# Lmo0311 protein: minibinder design notes

Target, Lmo0311 protein: MGTNRARIDKSIENILKGKNIEEAKLHLPEITSTIKTGFIEKEISEQVYQSIIGVVSGKLSKIYDLDEDKCKEITSDFIKREQWINEIMELVEQDNVTGISDVLLKALKIALGETVKAEQNETYFVEKLLYEIIFLSLENTMQGALETLEEGITIPQIRKEFIKPLADKLFEEDIKTEIPALVLGKTTLAVINNKIADKLKNFGGF
Starting minibinder, the first baseline: MPRNSPAARRAIRRYRRRLARLARRRRRRRRRLLRRQFDELVAFYLSGGDPNDVDYEDLRGFDFEEFDVVVAAIATLIRLQ

Structure prediction before any mutation:
Amino acid sequence: MGTNRARIDKSIENILKGKNIEEAKLHLPEITSTIKTGFIEKEISEQVYQSIIGVVSGKLSKIYDLDEDKCKEITSDFIKREQWINEIMELVEQDNVTGISDVLLKALKIALGETVKAEQNETYFVEKLLYEIIFLSLENTMQGALETLEEGITIPQIRKEFIKPLADKLFEEDIKTEIPALVLGKTTLAVINNKIADKLKNFGGF
Amino acid sequence: MPRNSPAARRAIRRYRRRLARLARRRRRRRRRLLRRQFDELVAFYLSGGDPNDVDYEDLRGFDFEEFDVVVAAIATLIRLQ
Repeated sequence: MGTNRARIDKSIENILKGKNIEEAKLHLPEITSTIKTGFIEKEISEQVYQSIIGVVSGKLSKIYDLDEDKCKEITSDFIKREQWINEIMELVEQDNVTGISDVLLKALKIALGETVKAEQNETYFVEKLLYEIIFLSLENTMQGALETLEEGITIPQIRKEFIKPLADKLFEEDIKTEIPALVLGKTTLAVINNKIADKLKNFGGF
Repeated sequence: MPRNSPAARRAIRRYRRRLARLARRRRRRRRRLLRRQFDELVAFYLSGGDPNDVDYEDLRGFDFEEFDVVVAAIATLIRLQ
């Protein structure tokens, strides 16, 4: 992981150095061919996934059993939403004695916040969680290389104009339609991970 | 209670220092950006901004520990009001 990631980052740096974002996007097939993972299985095991879902499903169910005013107190109040997220993070960390990666922790916190703020269900949460794992993994894998782009390009520009379009292309309807099946236990993280890996290998561009 | 109280200013300095310590492993350009983003978020709040208008997607640039410091800073400032 560490040595392989550093090699991938250096390879991508050689492709990206000095380019603007539009030039970099033209090289995406070459860039994604260096990535040999679907990201998901690297960051979250089936066991950890089931632990997270058990906690999150229970907590979401409790919010939706409240009357509308009490639900809004949690979903629309920064402090109460943060308290709710922290309770879940603590339970997840207690359930998983092996260290949870920084990518997974951040993805979990973002997905929880977005799901509750939008008053959405478990299926929405799982979709957001997996999307954020992919987004953050793309950024993490290319972190050093992306900083070698043309001077003046900002990190918000990179996220909006390079990372997001790529993550969105990887996480299209063919993946999104699998999320309900994953929640119902009719497919697995491994199946979805392998589809993402295949899309990276065979990336044709935008 | 005014948002820019002495207690709020002390809390901002504490969280800014904590963020700076976490960001030491980052490249210099990235460290400066993170400091600016933190200061902009604080200024947004102190000027009367609604914390619920902050998108979680906009906080992605922070590593997890940095993200947590930023969120904790906002939460602390809200509680001091």

The structures below, and the outcomes judged from them at the binding interface, were all computed, not measured.

## Tyr56→Ser

In the computed model, Tyr56→Ser rendered the binder far less sticky toward the target, so the baseline stayed as it was. Tyr56 sat in a binder loop, where it hydrogen-bonded to target Arg81 and rested against target Ile85, Ile110, Gly113 and Glu114. With serine there, the prediction settled on no trustworthy placement of the binder. Serine is much smaller and has no aromatic ring, so it probably could not fill the space that tyrosine had covered.

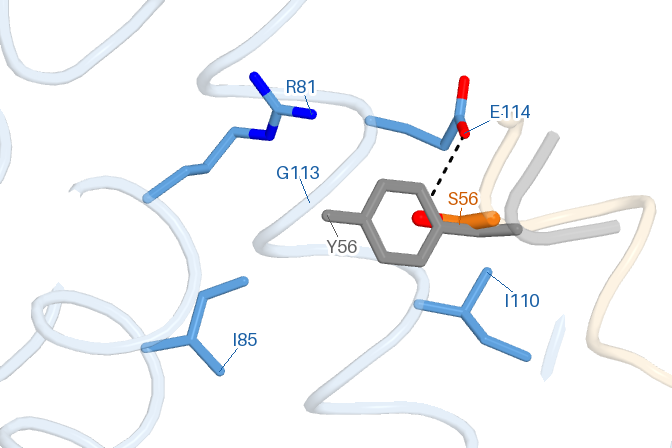
Tyr56→Ser beside target Arg81, Ile85, Ile110, Gly113 and Glu114, with the old side chain in gray, the new one in orange and the target's residues in blue. In every panel, a dashed line is a polar contact in that particular model; the text counts only contacts that most of the models share.

## Arg60→Glu

With Arg60→Glu in place, the baseline was predicted to remain the better binder of the target, and it was kept. Arg60, another loop residue, formed a salt bridge with target Glu132 and lay against target Phe135 and Leu136, while its backbone hydrogen-bonded to target Lys106. Glutamate kept the backbone bond and the contacts with Phe135 and Leu136, and added one with target Ile110. Its negative charge, however, now faced that of Glu132, and this repulsion is the likely cost.

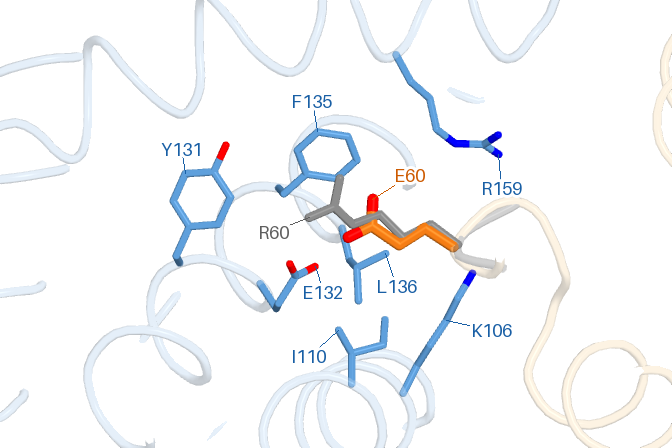
Arg60→Glu near target Lys106, Ile110, Tyr131, Glu132, Phe135, Leu136 and Arg159.

## Ile78→Phe

Predicted binding after Ile78→Phe was worse than that of the baseline, which did not change. Binder Ile78 lay on helix 3 and touched two hydrophobic target residues, Phe78 and Ile79. The bulkier phenylalanine kept the contact with target Ile79 but lost the one with target Phe78. That loss may account for part of the drop.

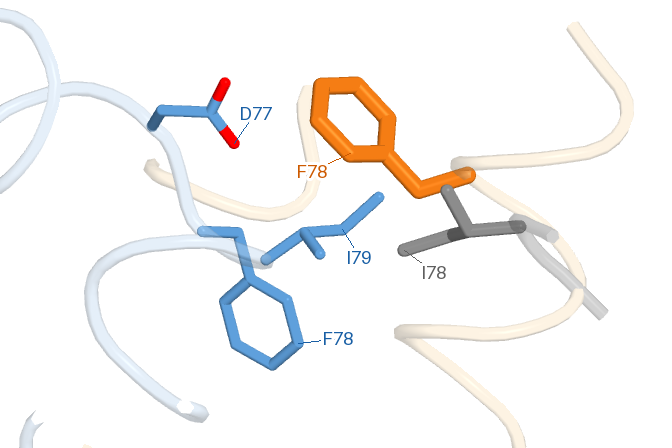
Ile78→Phe on the binder, with target Asp77, Phe78 and Ile79.

## Gln37→Val with Tyr56→Ser

As a result of Gln37→Val and Tyr56→Ser together, predicted affinity toward the target was lost, and the candidate was set aside. Position 37, on helix 2, had no steady contact with the target before or after. At position 56, serine hydrogen-bonded to target Glu114 and touched target Ile110, but the tyrosine's bond to target Arg81 and its contacts with Ile85 and Gly113 were gone. The salt bridge between binder Asp55 and target Lys117 also disappeared. Serine's polarity allowed a new hydrogen bond, but its small size probably left much of the tyrosine's surface contact unreplaced. The pair does not show what Gln37→Val did by itself.

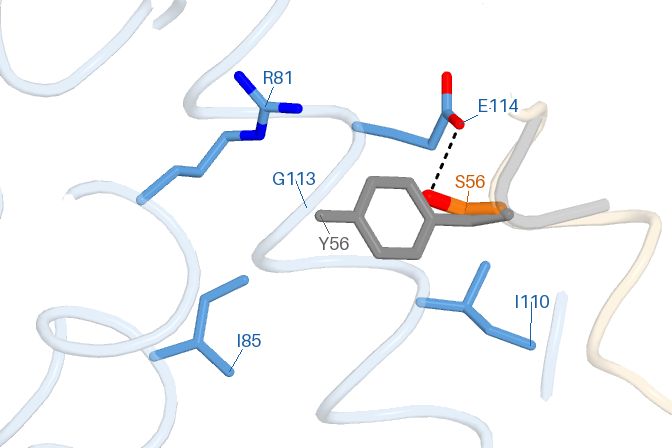
Tyr56→Ser, from the candidate that also carried Gln37→Val, with target Arg81, Ile85, Ile110, Gly113 and Glu114.

## Asp68→Asn

Asp68→Asn was evaluated for its effect on binding to the target, and the predicted call was favorable: the candidate ranked better and became the new baseline. Asp68, on helix 3, formed a salt bridge with target Lys109 but also sat close to target Glu82, which carries the same charge. Asparagine is neutral and polar. It swapped the salt bridge for a hydrogen bond to Lys109 and no longer set two negative charges near each other. Relief of that repulsion probably outweighed the loss of the salt bridge.

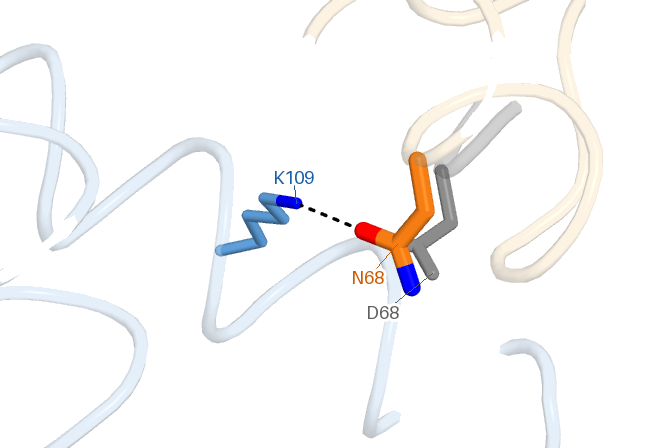
Asp68→Asn facing target Lys109.

## Arg60→Ala

Comment attached to Arg60→Ala: seemed to hurt binding, according to the prediction. The baseline, now carrying Asn68, was retained. Its Arg60 paired with target Glu132 and lay against target Ile110, Phe135 and Leu136. Alanine kept only the backbone hydrogen bond to target Lys106. Elsewhere, binder Asn52 lost its hydrogen bond to the backbone of target Phe78 and its contact with that residue. Alanine is small and uncharged, so it probably could not replace either the charge pairing or the broad contact of arginine.

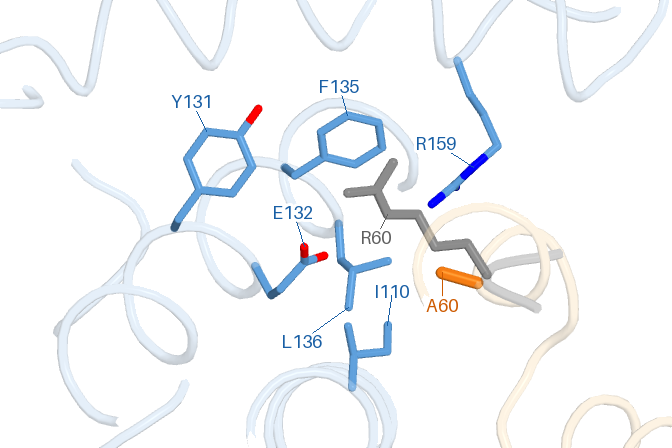
Arg60→Ala near target Ile110, Tyr131, Glu132, Phe135, Leu136 and Arg159.

## Phe64→Trp with Ile78→Phe

In the computed model, Phe64→Trp and Ile78→Phe rendered the binder less sticky toward the target, and neither was carried forward. Both positions lay on helix 3. Tryptophan at position 64 kept the phenylalanine's contacts with target Met89, Leu105 and Lys109 and added target Asp102 and Lys106. At position 78, phenylalanine again gave up target Phe78 and held only target Ile79. Ile78→Phe had also ranked worse alone, so it may have contributed here, but the effect of the tryptophan remained unresolved.

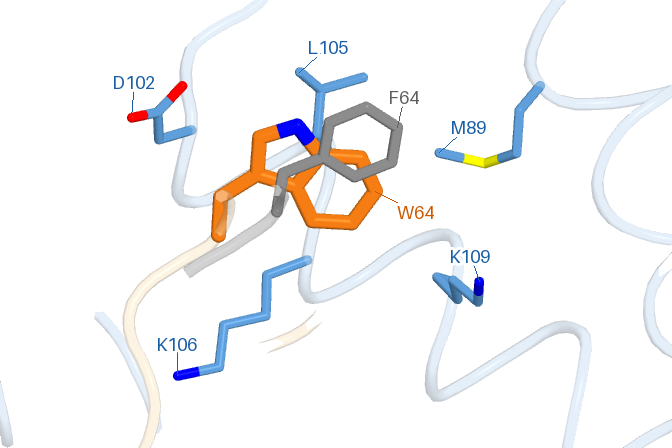
Phe64→Trp, from the candidate that also carried Ile78→Phe, with target Met89, Asp102, Leu105, Lys106 and Lys109.

## Arg27→Leu with Leu33→Phe

With Arg27→Leu and Leu33→Phe made together, the baseline was predicted to remain the better binder, and it stood. Arg27, in a loop, formed a salt bridge with target Glu147. Leucine still touched Glu147 but had no charge to pair with it. On helix 2, phenylalanine at position 33 kept the leucine's contacts with target Ile155 and Pro156. The lost charge pairing may have mattered, although the two replacements were not separated and a new salt bridge formed nearby, between binder Arg28 and target Glu151.

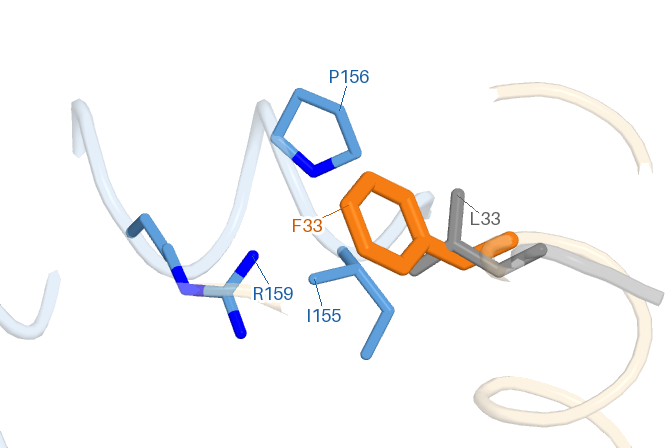
Leu33→Phe, from the candidate that also carried Arg27→Leu, with target Ile155, Pro156 and Arg159.

## Val54→Pro

Predicted binding after Val54→Pro was far worse than that of the baseline, which remained in use. Val54 sat in a loop, and its backbone hydrogen-bonded to target Lys117. With proline, no reliable placement of the binder emerged. Proline's ring restricts the backbone, which may have been incompatible with the shape or bonding of this loop.

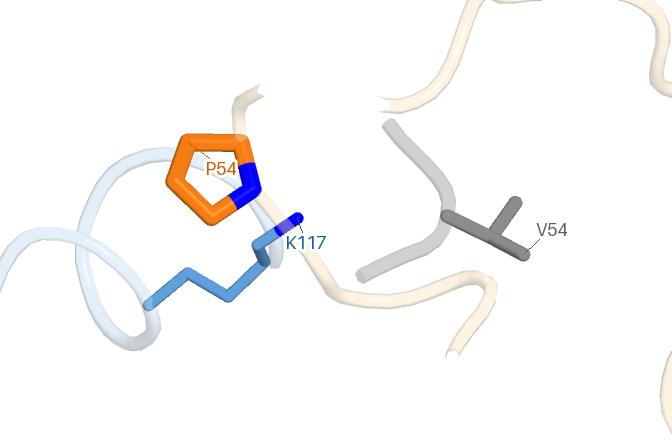
Val54→Pro, laid onto the earlier design's pose, beside target Lys117.

## Arg29→His

As a result of Arg29→His, predicted affinity toward the target was neither clearly gained nor lost, and the baseline was left unchanged. Arg29, on helix 2, had hydrogen-bonded to the backbone of target Glu147 and rested against target Ile155. Histidine made only slight contact with both residues, and the nearby salt bridge between binder Arg30 and target Glu139 was lost. The contacts do not explain why these losses carried no clear penalty.

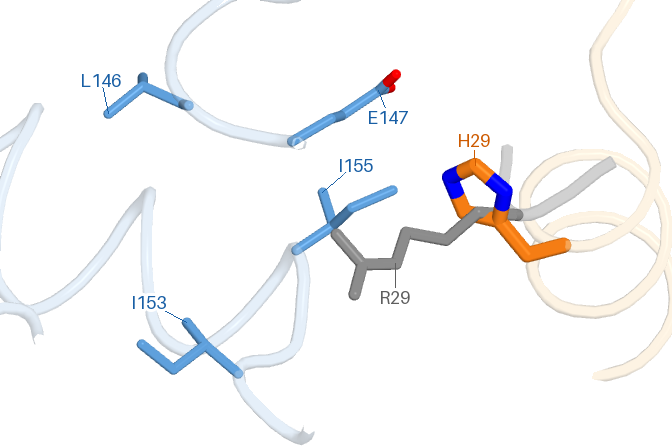
Arg29→His near target Leu146, Glu147, Ile153 and Ile155.

## Gln37→Phe with Ile78→Trp

Gln37→Phe and Ile78→Trp were evaluated together for their effect on binding to the target, and the predicted call was unfavorable. The baseline held. At position 37, the glutamine's slight contact with target Arg159 vanished. At position 78, the large tryptophan lost target Phe78 and only grazed target Ile79. Other contacts shifted too, including the loss of the backbone hydrogen bond from binder Val54 to target Lys117. The poorer contact at position 78 may have contributed, but the pair leaves its share open.

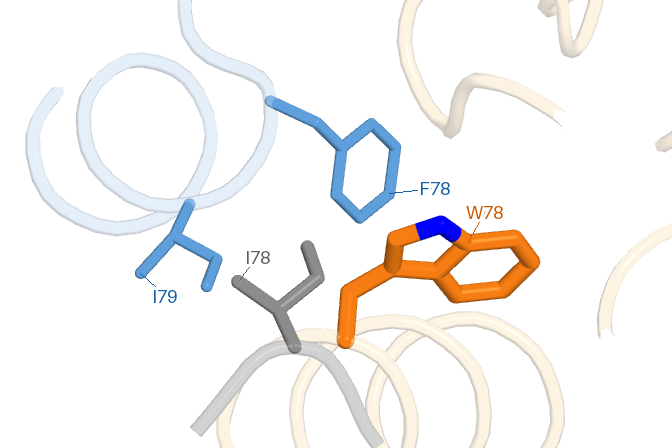
Ile78→Trp, from the candidate that also carried Gln37→Phe, with target Phe78 and Ile79.

## Arg60→Lys with Ile74→Val

Comment attached to Arg60→Lys and Ile74→Val: seemed to hurt binding, as predicted for the pair. The baseline kept its place. Lysine preserved the positive charge at position 60, the salt bridge with target Glu132 and the contacts with target Ile110, Phe135 and Leu136, but the backbone hydrogen bond to target Lys106 was lost. On helix 3, valine at position 74 still touched target Phe78, as isoleucine had. The salt bridge from binder Asp55 to target Lys117 also disappeared. These changes do not reveal which replacement was responsible.

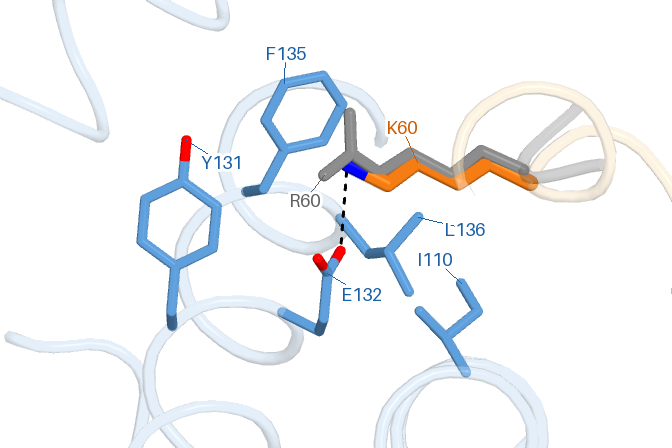
Arg60→Lys, from the candidate that also carried Ile74→Val, with target Ile110, Tyr131, Glu132, Phe135 and Leu136.

## Val54→Ile with Ile74→Phe

In the computed model, Val54→Ile and Ile74→Phe rendered the binder stickier toward the target, and both were carried into a new baseline. Isoleucine at position 54 preserved the backbone hydrogen bond to target Lys117. Phenylalanine at position 74 made only light contact with target Phe78 and Ile79. Binder Tyr56 gained contact with target Arg81, and binder Phe67 with target Glu82, while binder Asn52 lost its bond and contact with target Phe78. The contacts do not clearly explain the improvement, and neither replacement can be credited alone.

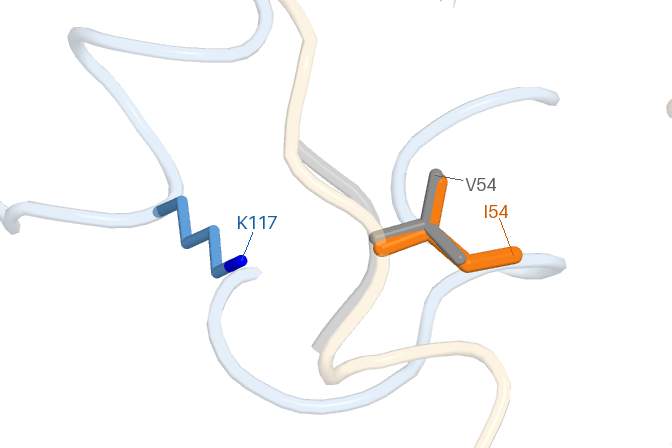
Val54→Ile, from the candidate that also carried Ile74→Phe, beside target Lys117.

## Arg29→Gln with Asp55→Thr

With Arg29→Gln and Asp55→Thr in place, the baseline was predicted to remain the better binder, so both were dropped. Glutamine lost the arginine's hydrogen bond to the backbone of target Glu147 and kept only a light touch. In the loop, Asp55 had brushed target Lys117, and threonine made no steady contact. Removing a negative charge near a lysine may have been part of the cost, but the pair does not isolate it.

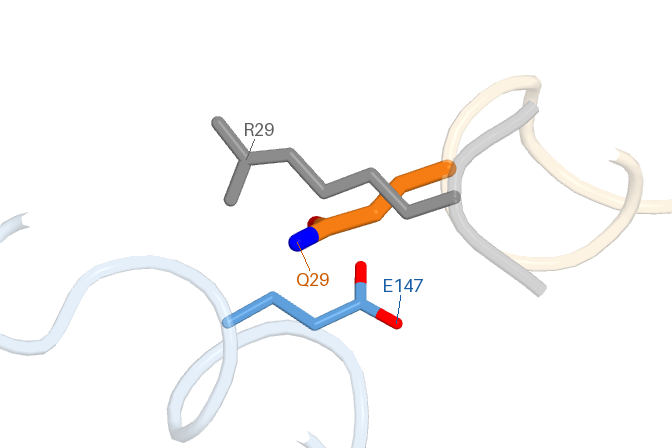
Arg29→Gln, from the candidate that also carried Asp55→Thr, near target Glu147.

## Asp55→Leu with Ile78→Leu

Predicted binding after Asp55→Leu and Ile78→Leu was far worse than that of the baseline, which went forward unaltered. Leucine at position 55 lost the light contact with target Lys117. At position 78, leucine touched both target Phe78 and Ile79, whereas the isoleucine in this baseline had touched only Ile79. Contact at position 78 therefore does not explain the large drop. Putting a hydrophobic side chain in place of a charged one near Lys117 may have contributed.

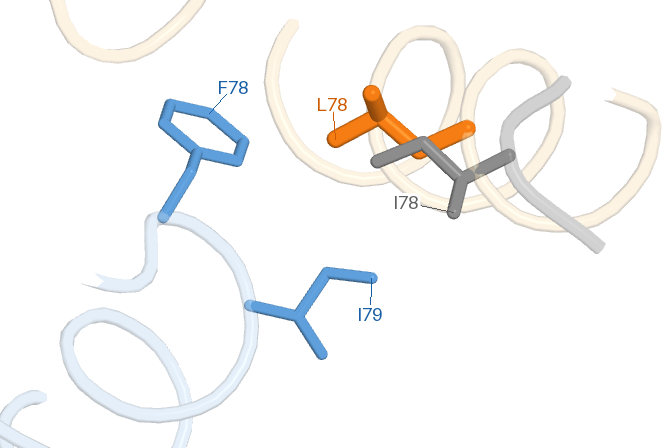
Ile78→Leu, from the candidate that also carried Asp55→Leu, with target Phe78 and Ile79.

## Asp63→Ser with Val71→Met

As a result of Asp63→Ser and Val71→Met, predicted affinity toward the target was gained, and the pair entered the baseline. Asp63, in a loop, had formed a salt bridge with target Lys106. Serine left only slight contact with Lys106 and target Asp102. On helix 3, methionine kept the valine's contacts with target Phe78 and Glu82. Binder Tyr56 also gained contact with target Ile85 and Lys117. Methionine's larger hydrophobic side chain may have helped, but the two replacements were never tested apart.

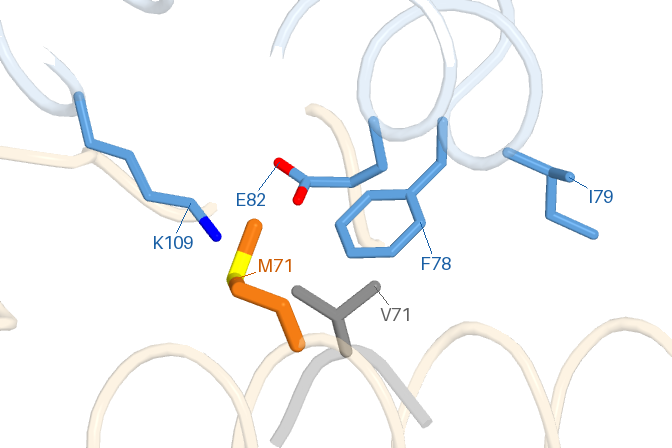
Val71→Met, from the candidate that also carried Asp63→Ser, with target Phe78, Ile79, Glu82 and Lys109.

## The best design

The last baseline was the best overall, and it was predicted to be far better than the starting design. It carried Ile54, Ser63, Asn68, Met71 and Phe74.

Best design: MPRNSPAARRAIRRYRRRLARLARRRRRRRRRLLRRQFDELVAFYLSGGDPNDIDYEDLRGFSFEEFNVVMAAFATLIRLQ

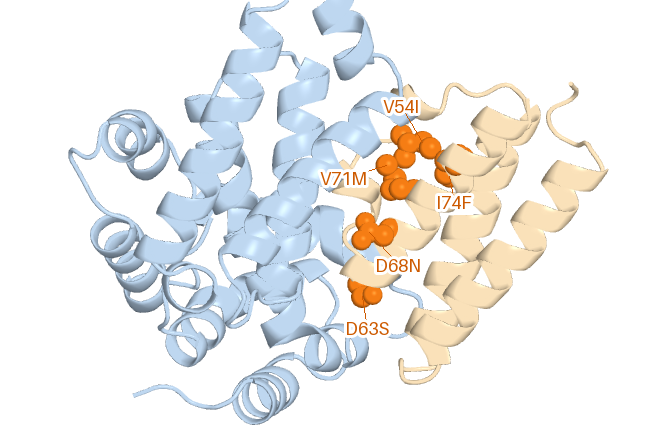
The whole complex, with the target in pale blue, the binder in pale orange, and the side chains that differ from the start as orange spheres.

## What this target wants from a binder

The predictions favored a large aromatic side chain at position 56, where tyrosine met target Ile85, Ile110 and Gly113. Serine ranked lower both times. Position 60 favored arginine, which paired with target Glu132 and covered Phe135 and Leu136. Glutamate and alanine each ranked worse alone. Lysine did so only alongside another replacement, so its case is less certain.

On helix 3, position 68 favored a neutral, polar asparagine between target Lys109 and Glu82. Isoleucine was the safest choice at position 78: phenylalanine lost alone, while tryptophan and leucine lost in pairs. Hydrophobic side chains suited positions 71 and 74 beside target Phe78, though methionine and phenylalanine there each arrived with a partner.

In the loop, position 54 accepted isoleucine within a successful pair, but proline should be avoided. Keeping aspartate at position 55, near target Lys117, looks prudent, although both of its replacements were tested in pairs. Position 29 tolerated histidine, while glutamine there remains unresolved.

Overall, the predictions favor hydrophobic cover over target Phe78 and the Ile85 and Ile110 patch, and positive charge facing Glu132. They advise against placing negative charge beside target Glu82 or Glu132.